The surface covered by the binder was a mostly helical patch on a DUF433 domain-containing protein from the Terrabacteria group, where leucines and other nonpolar side chains lay around an arginine. The binder was a nanobody, and its residues, like the target's, are numbered sequentially along the chain. All structures and outcomes described here were computed, and none was measured in an experiment.

Target sequence: MYDIEREIEERIVRDPEILKGKPVIRGTRISVGIIIDRLWNGVTPEEIVEDYPSLSLDDVRAALAFHLRQTDVTSASA

Starting nanobody: QVQLVESGGGLVQAGGSLRLSCAASERTSSIKAMGWFRQAPGKEREFVAAISIRFGFTDYADSVKGRFTISRDNNKNTISLQMNSLKPEDTAVYYCAARTELSLWLSRAEYDHWGQGTQVTVSS

In silico complex, binder last:
Amino acid sequence: MYDIEREIEERIVRDPEILKGKPVIRGTRISVGIIIDRLWNGVTPEEIVEDYPSLSLDDVRAALAFHLRQTDVTSASA
Amino acid sequence: QVQLVESGGGLVQAGGSLRLSCAASERTSSIKAMGWFRQAPGKEREFVAAISIRFGFTDYADSVKGRFTISRDNNKNTISLQMNSLKPEDTAVYYCAARTELSLWLSRAEYDHWGQGTQVTVSS
Repeated sequence: MYDIEREIEERIVRDPEILKGKPVIRGTRISVGIIIDRLWNGVTPEEIVEDYPSLSLDDVRAALAFHLRQTDVTSASA
Repeated sequence: QVQLVESGGGLVQAGGSLRLSCAASERTSSIKAMGWFRQAPGKEREFVAAISIRFGFTDYADSVKGRFTISRDNNKNTISLQMNSLKPEDTAVYYCAARTELSLWLSRAEYDHWGQGTQVTVSS
């Protein structure tokens, strides 16, 4: 079984000295929020990685998984 | 009801290219991912490539990375698989598949709708 929680733990971090503790991709100052904003505006994961070359596609997936886990949107859409 | 129709299979020489297409029967928001599997004689069906419909995440089997490209068209009812640098070991029946639940890592997802398959034969 694929472990979504492990992917999030490996890739998403909070550090008070980086963007005041906002969730970011490990090793970068790129926030989950910026990634989500781009996805919602129709930017593809490949385009995001082209714009932010320090990211991998799995970083983008983890950001989306993190975002979806934090919202109650899935229960509302059921 | 989702129905999947493959096209584009055929016979091609090694080193050649083919483009497969798969059309879903309906503009339906229930499809969250579409992809391709293949089955060669005497082997298990194996994952080839998939794409998430809304966000465009892609996954590829290691054996096809760099040679095959999956894409979706503007209306997201159709996916294509561009297959370049074909090898005899790519010979198989290729099946289109669709998943109605969200998944972000598509190679391990379970797919709940399947096409009839299209034969791809790569001669040496």

The nanobody met this surface with its CDR2 and CDR3 loops. Each round made one or more replacements in the parent sequence, meaning the best design up to that point, and was judged against it.

Round 1 made D59E in CDR2, where Asp59 formed a salt bridge with the target's Arg61. Predicted binding was much weaker, and the variant could not be placed reliably on the target. Glutamate keeps the charge but adds a methylene group, so the pairing probably depended on reach as well as charge.

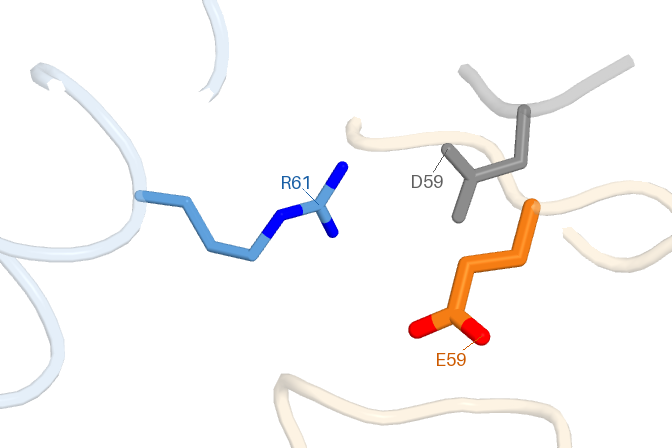
The D59E replacement beside target Arg61, with the old side chain in gray, the new one in orange and the target in blue. In every panel, a dashed line is a polar contact in that particular model; the discussion ignores those that don't recur across predictions.

Round 2 combined S52T/R108F/Y111F. Arg108 in CDR3 rested against the target's Tyr2, while Ser52 in CDR2 and Tyr111 in CDR3 had no lasting contact with the target. The combination was superior by the score and became the parent sequence. Phe108 still lay against Tyr2, and the other two positions stayed out of contact. Pairing two aromatic rings is chemically reasonable, but this round could not assign the gain to any one replacement.

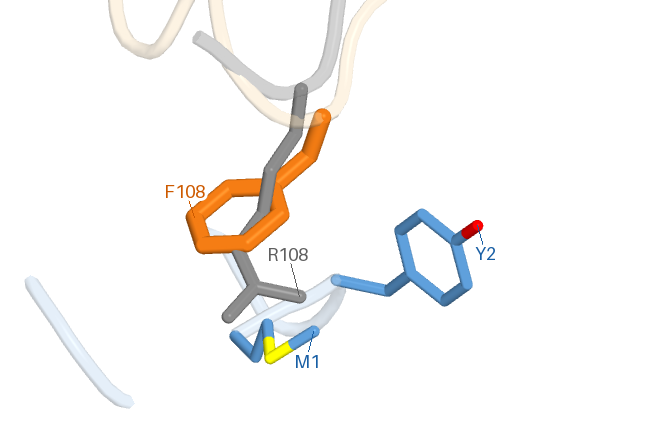
R108F with Met1 and Tyr2 of the target.

Round 3 introduced G56Q/L102V/L104F. Gly56 in CDR2 grazed target Pro45 and Glu46, and Leu102 in CDR3 grazed target Leu68 and Thr74. The binder's Leu104 sat against target Arg61, Leu64 and Ala65, with a backbone hydrogen bond to Arg61. The calculation strongly disfavored the set. The nanobody shifted: Phe104 met target Arg69 instead, Gln56 and Val102 found no steady partner, Trp105 left target Arg61 and Ala65, and Phe108 left Tyr2, although Phe55 gained Pro45. The larger ring at 104 may have displaced the loop, but its effect was not isolated.

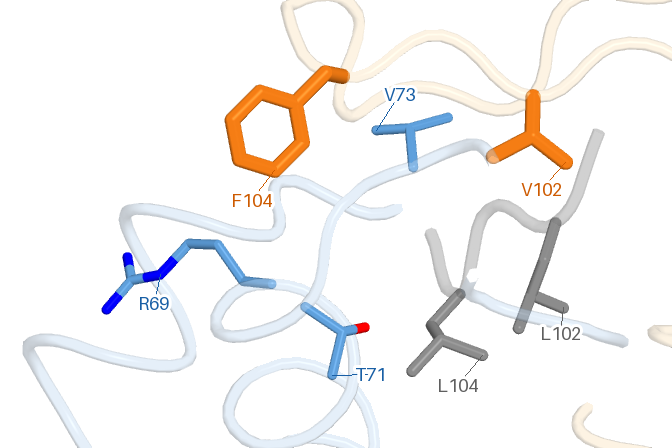
L104F and L102V near target Arg69, Thr71 and Val73, with the parent laid onto the new pose.

Round 4 tried F57Y/L104W/W105F. Phe57 in CDR2 nestled among target Leu39, Pro45, Val60, Arg61 and Leu64. In CDR3, Leu104 held the site just described, and Trp105 covered target Ile4, Glu7, Arg61 and Ala65. The changes were predicted to destabilize the complex greatly, leaving no dependable binding mode. All three new side chains were aromatic, which suggests that broadly similar chemistry could not make up for altered shapes.

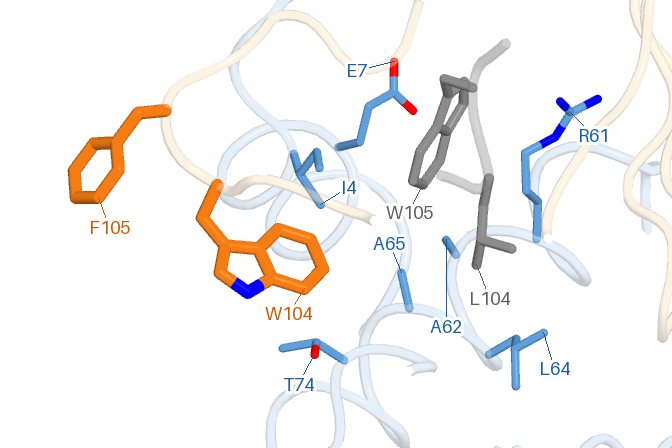
L104W and W105F laid onto the parent's pose, among target residues including Ile4, Glu7, Arg61 and Leu64.

In round 5, T28S changed a CDR1 threonine that had no regular partner on the target. Predicted binding was essentially unchanged, and the parent sequence was kept. Ser28 also stayed clear of the target, so the missing methyl group probably mattered little.

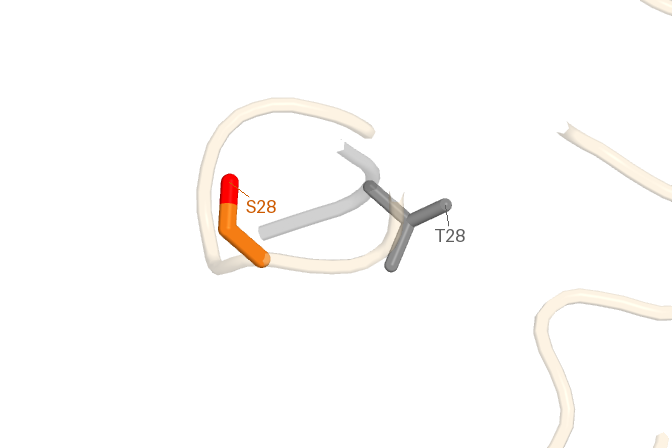
T28S with the parent laid onto the new pose and no target residue near enough to draw.

Round 6 made A33N, at another CDR1 position without steady target contact. The replacement was predicted to strengthen binding and was carried forward alongside S52T/R108F/Y111F. Asn33 did not engage the target either, so the contacts did not explain the gain. An indirect effect on the neighboring loops was one possibility.

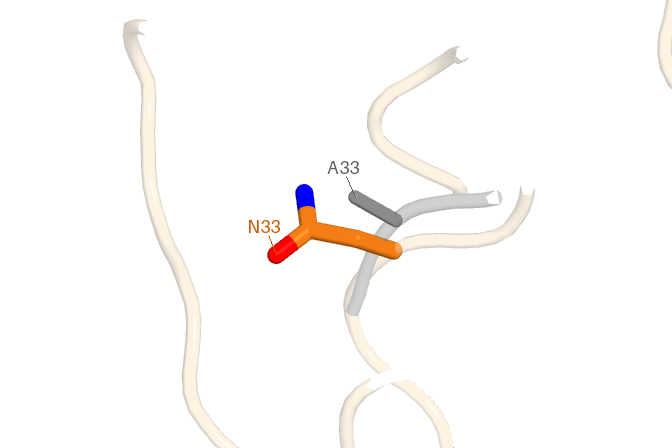
A33N, with no target residue close enough to be shown.

Round 7 applied F55A to the CDR2 phenylalanine that leaned on target Leu39, Trp40 and Leu64. The variant was far inferior by the score, and its position on the target became uncertain. Alanine's lone methyl group presumably could not cover the hydrophobic surface that the ring had buried.

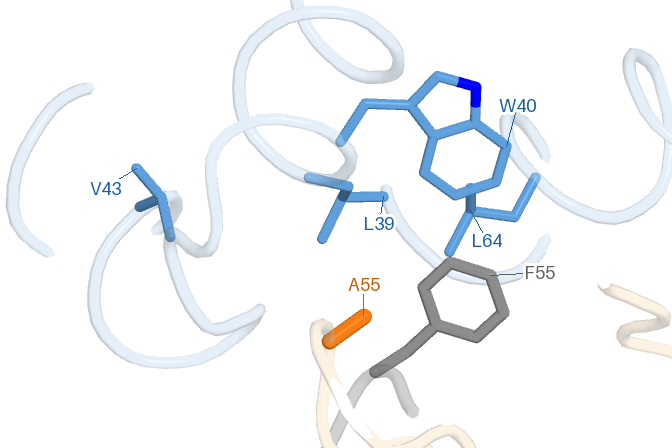
F55A facing target Leu39, Trp40, Val43 and Leu64.

Round 8 tested W105D. In the current parent sequence, Trp105 hydrogen-bonded to target Tyr2 and spread across Tyr2, Ile4, Glu7, Arg61 and Ala65. Computed binding weakened sharply. Asp105 reached only Tyr2 and Ile4, and the binder's Phe57 lost touch with target Leu39. The likely cost was the loss of the broad indole ring, perhaps compounded by a negative charge near the target's Glu7.

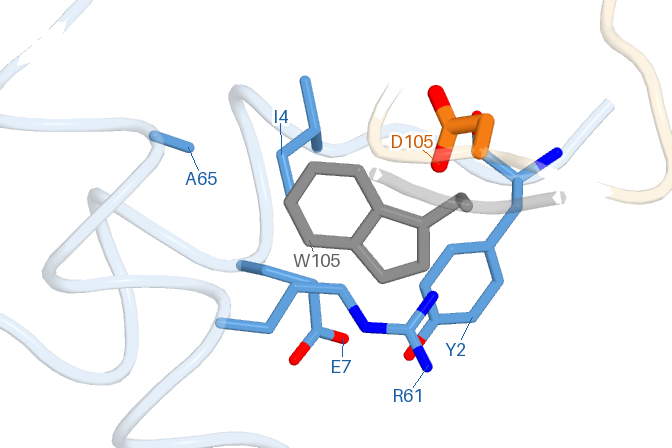
W105D with target Tyr2, Ile4, Glu7, Arg61 and Ala65.

With F55I, round 9 put a branched aliphatic side chain where the ring met target Leu39, Trp40 and Leu64. It was heavily disfavored by the calculation. Ile55 kept Trp40 and Leu64 but missed Leu39. The binder's Phe57 also lost Leu39, and its Arg54 came away from Trp40. Taken with F55A, this implied that the site needed the reach and flat face of a ring as well as nonpolar character.

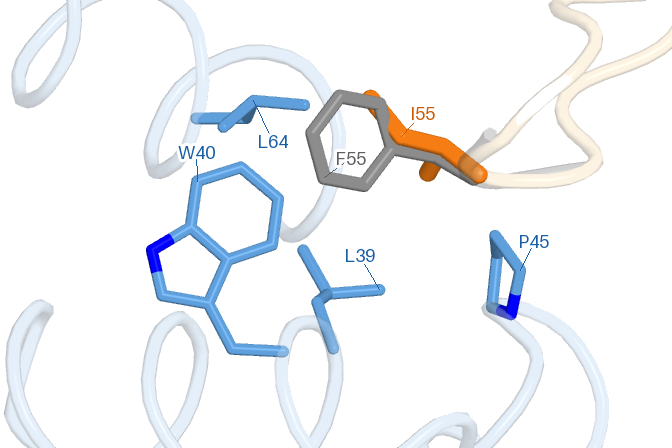
F55I beside target Leu39, Trp40, Pro45 and Leu64.

Round 10 made L104M alone, at the leucine lying against target Arg61, Leu64 and Ala65. This was predicted to weaken binding greatly. Met104 retained the backbone hydrogen bond and the packing against Arg61 and Leu64, but no longer touched Ala65. A flexible, unbranched chain may have fitted less snugly, though the visible change was small for so large a penalty.

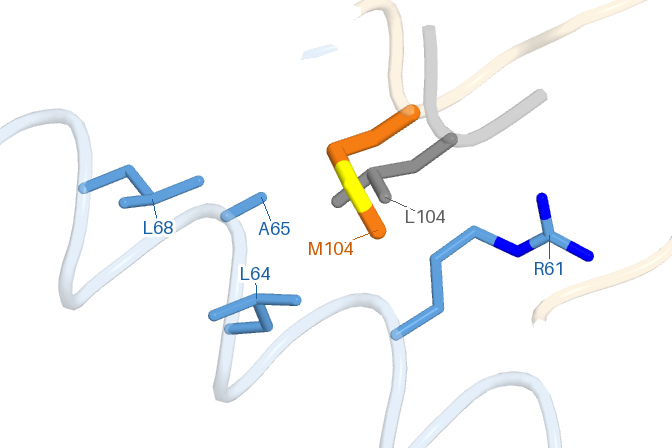
L104M with target Arg61, Leu64, Ala65 and Leu68.

Round 11 brought F57R to the pocket formed by target Leu39, Pro45, Val60, Arg61 and Leu64. The modelled complex was severely destabilized, and no trustworthy arrangement emerged. Arginine would have carried a positive charge into largely nonpolar surroundings next to Arg61, probably a poor match on both counts.

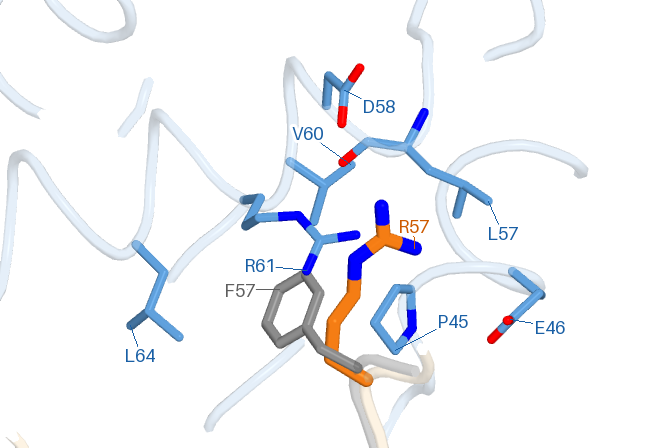
F57R laid onto the parent's pose, near target residues including Pro45, Val60, Arg61 and Leu64.

Round 12 combined G56I/T58H/L104V. In CDR2, Gly56 brushed target Pro45 and Glu46, and Thr58 brushed Glu46 and Arg61, while Leu104 occupied its usual site. By the score, the variant was far inferior. Ile56 remained marginal, His58 made a backbone hydrogen bond to Arg61, and Val104 kept leucine's contacts except Ala65. The binder's Leu102 and Trp105 gained target Leu68 and Ala62, respectively, while Phe57 lost Leu39. The new contacts apparently did not offset the lost ones, although no single replacement could be blamed.

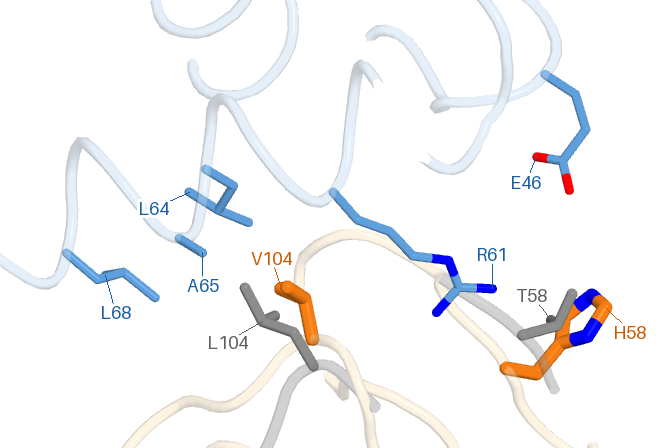
L104V and T58H with target Glu46, Arg61, Leu64, Ala65 and Leu68.

In round 13, F57P replaced the ring seated between target Leu39, Pro45, Val60, Arg61 and Leu64. Predicted binding was far weaker, with no well-defined complex. Proline is short and restricts the backbone, so it may have both emptied the pocket and distorted CDR2.

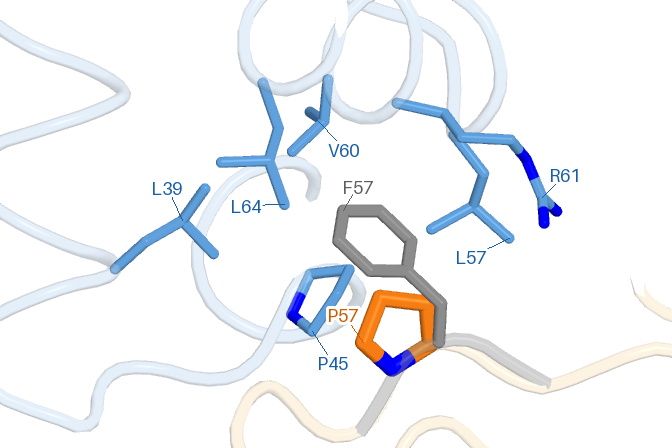
F57P laid onto the parent's pose, with target Leu39, Pro45, Leu57, Val60, Arg61 and Leu64.

Round 14 tried F57N in the same pocket. The calculation strongly disfavored it and could not settle on a placement. Asparagine has neither arginine's charge nor proline's rigidity, so the simplest explanation for all three results was the loss of a large hydrophobic ring.

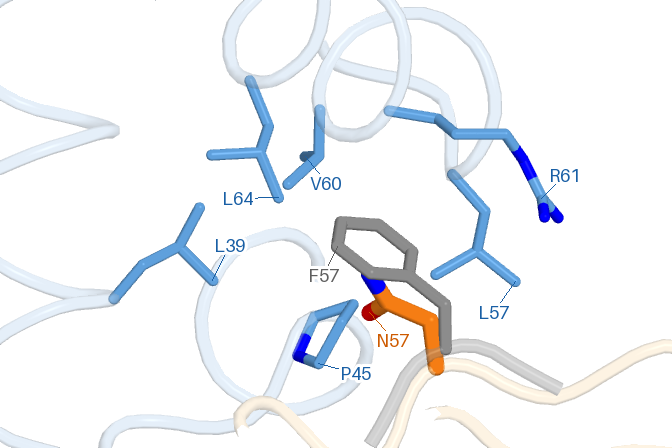
F57N overlaid on the parent's pose, among target Leu39, Pro45, Leu57, Val60, Arg61 and Leu64.

Round 15 made L104Y, exchanging the leucine on target Arg61, Leu64 and Ala65 for a phenolic ring. A large weakening of binding was predicted. Tyr104 kept the backbone hydrogen bond and touched target Ile4, Leu64, Ala65 and Leu68, but stopped packing against Arg61. The neighboring Trp105 gained a hydrogen bond to target Asp58 and lost Ala65. The ring seemed to reach farther at the expense of the close fit that both CDR3 residues had shared.

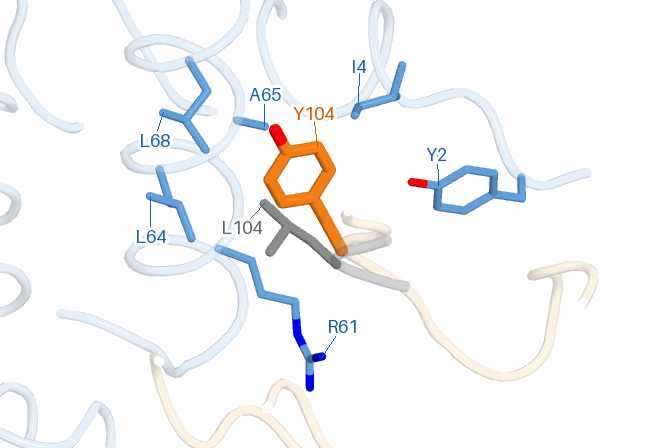
L104Y with target Tyr2, Ile4, Arg61, Leu64, Ala65 and Leu68.

Round 16 placed L104H against that same stretch of target helix. It was predicted to destabilize the complex markedly, and the pose was too uncertain for contacts to be read. Histidine's flat, polar ring probably matched neither the shape nor the nonpolar character of leucine's site.

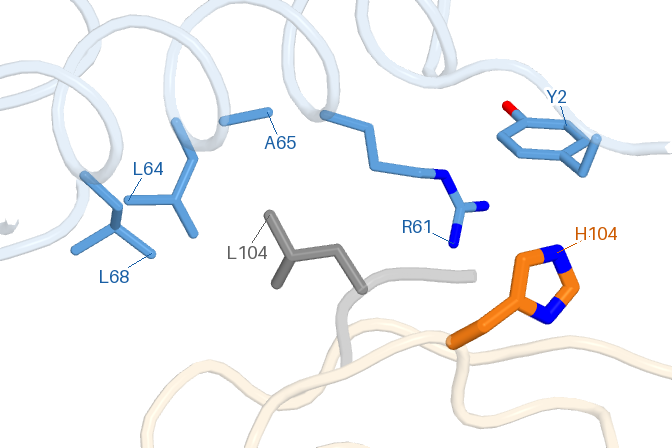
L104H laid onto the parent's pose, near target Tyr2, Arg61, Leu64, Ala65 and Leu68.

Round 17 introduced F57Y/D59F/L102I. Phe57 filled its pocket, Asp59 paired with target Arg61, and Leu102 skimmed target Leu68. The result was greatly inferior by the score and lacked a credible binding geometry. Phenylalanine cannot form the salt bridge, and tyrosine would have added a hydroxyl to a nonpolar pocket. Either could have contributed, but the three replacements were not separated.

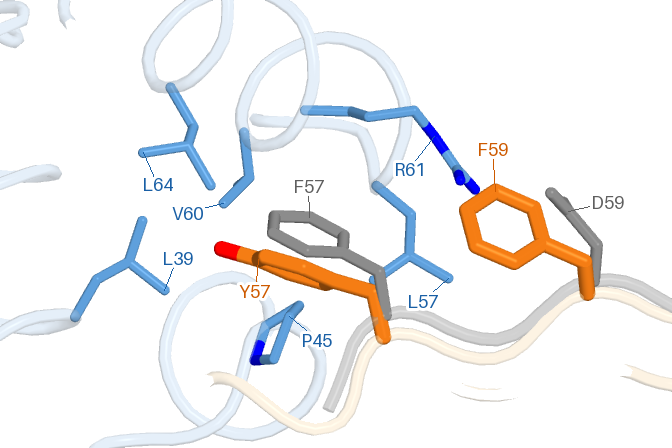
F57Y and D59F laid onto the parent's pose, with target residues including Leu39, Pro45, Val60 and Arg61.

Round 18 made R54W in CDR2, where Arg54 lay against the target's Trp40. Predicted binding was weaker, though the drop was less severe than those at binder positions 55 and 57. Trp54 held no persistent contact. A flexible, cationic arginine can lie along an aromatic face, and the stiffer indole may have been unable to do the same here.

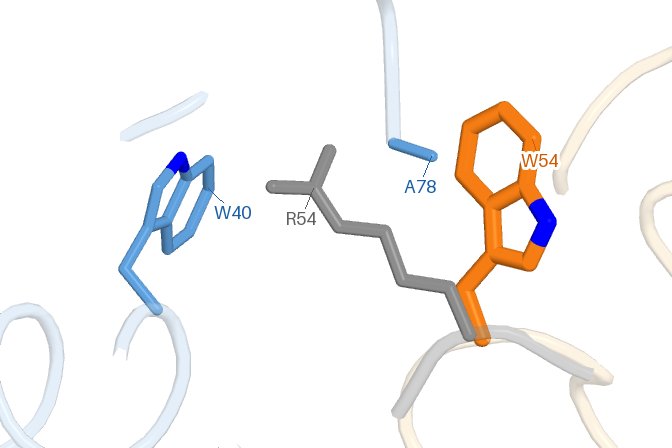
R54W with Trp40 and Ala78 of the target.

In round 19, F108R restored the starting residue where Phe108 touched target Tyr2. The calculation rated the two designs about equally, so the parent sequence stayed. Arg108 made no consistent contact, while Trp105 gained a hydrogen bond to target Asp58. Phenylalanine thus appeared dispensable in this background, hinting that the gain in round 2 owed something to S52T or Y111F, although neither was tested alone.

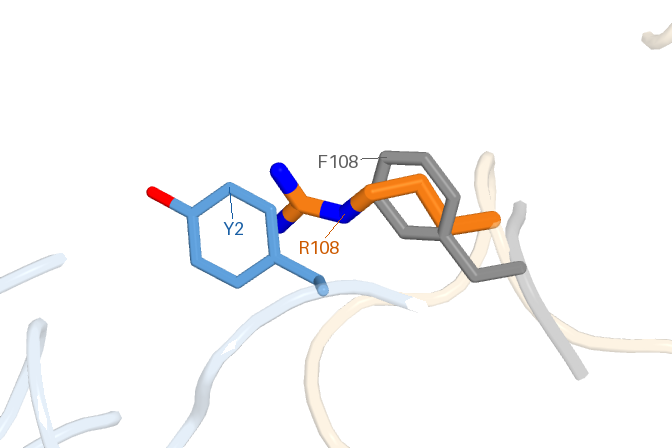
F108R beside target Tyr2.

The best design overall was that of round 6, which carried A33N/S52T/R108F/Y111F. It was far superior to the starting nanobody by the score, and its interface was predicted with confidence.

Final nanobody: QVQLVESGGGLVQAGGSLRLSCAASERTSSIKNMGWFRQAPGKEREFVAAITIRFGFTDYADSVKGRFTISRDNNKNTISLQMNSLKPEDTAVYYCAARTELSLWLSFAEFDHWGQGTQVTVSS

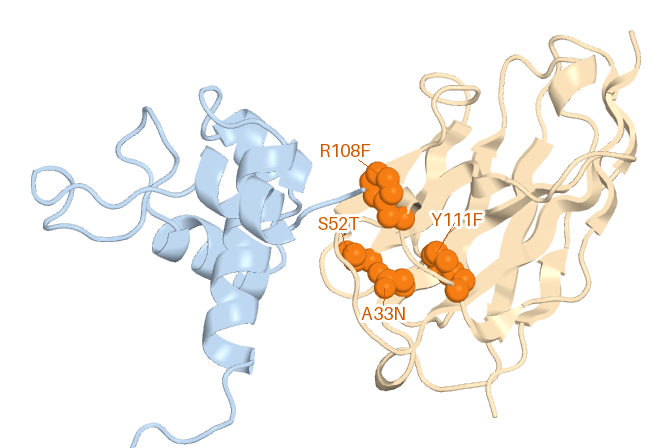
The whole final complex, with the target in pale blue, the binder in pale orange and the side chains that differ from the start as orange spheres.

Against this target, the predictions favored a closely fitted hydrophobic core with a salt bridge beside it. In CDR2, that meant phenylalanine at 55 against target Leu39, Trp40 and Leu64, phenylalanine at 57 in the pocket by Pro45 and Val60, and the short acid Asp59 paired with target Arg61. Arginine at 54 gave further support against target Trp40. In CDR3, they favored leucine at 104 on target Arg61, Leu64 and Ala65, and the broad ring of Trp105 spanning from that helix to target Tyr2 and Ile4. Binder position 108 accepted either phenylalanine or arginine.

The predictions disfavored shrinking the core's aromatic residues, placing polar or charged groups in its nonpolar sites, and adding bulk at binder position 104. Even the conservative D59E and L104M were costly. The computed gains came from replacements at the rim of the interface or outside it, with the core left intact.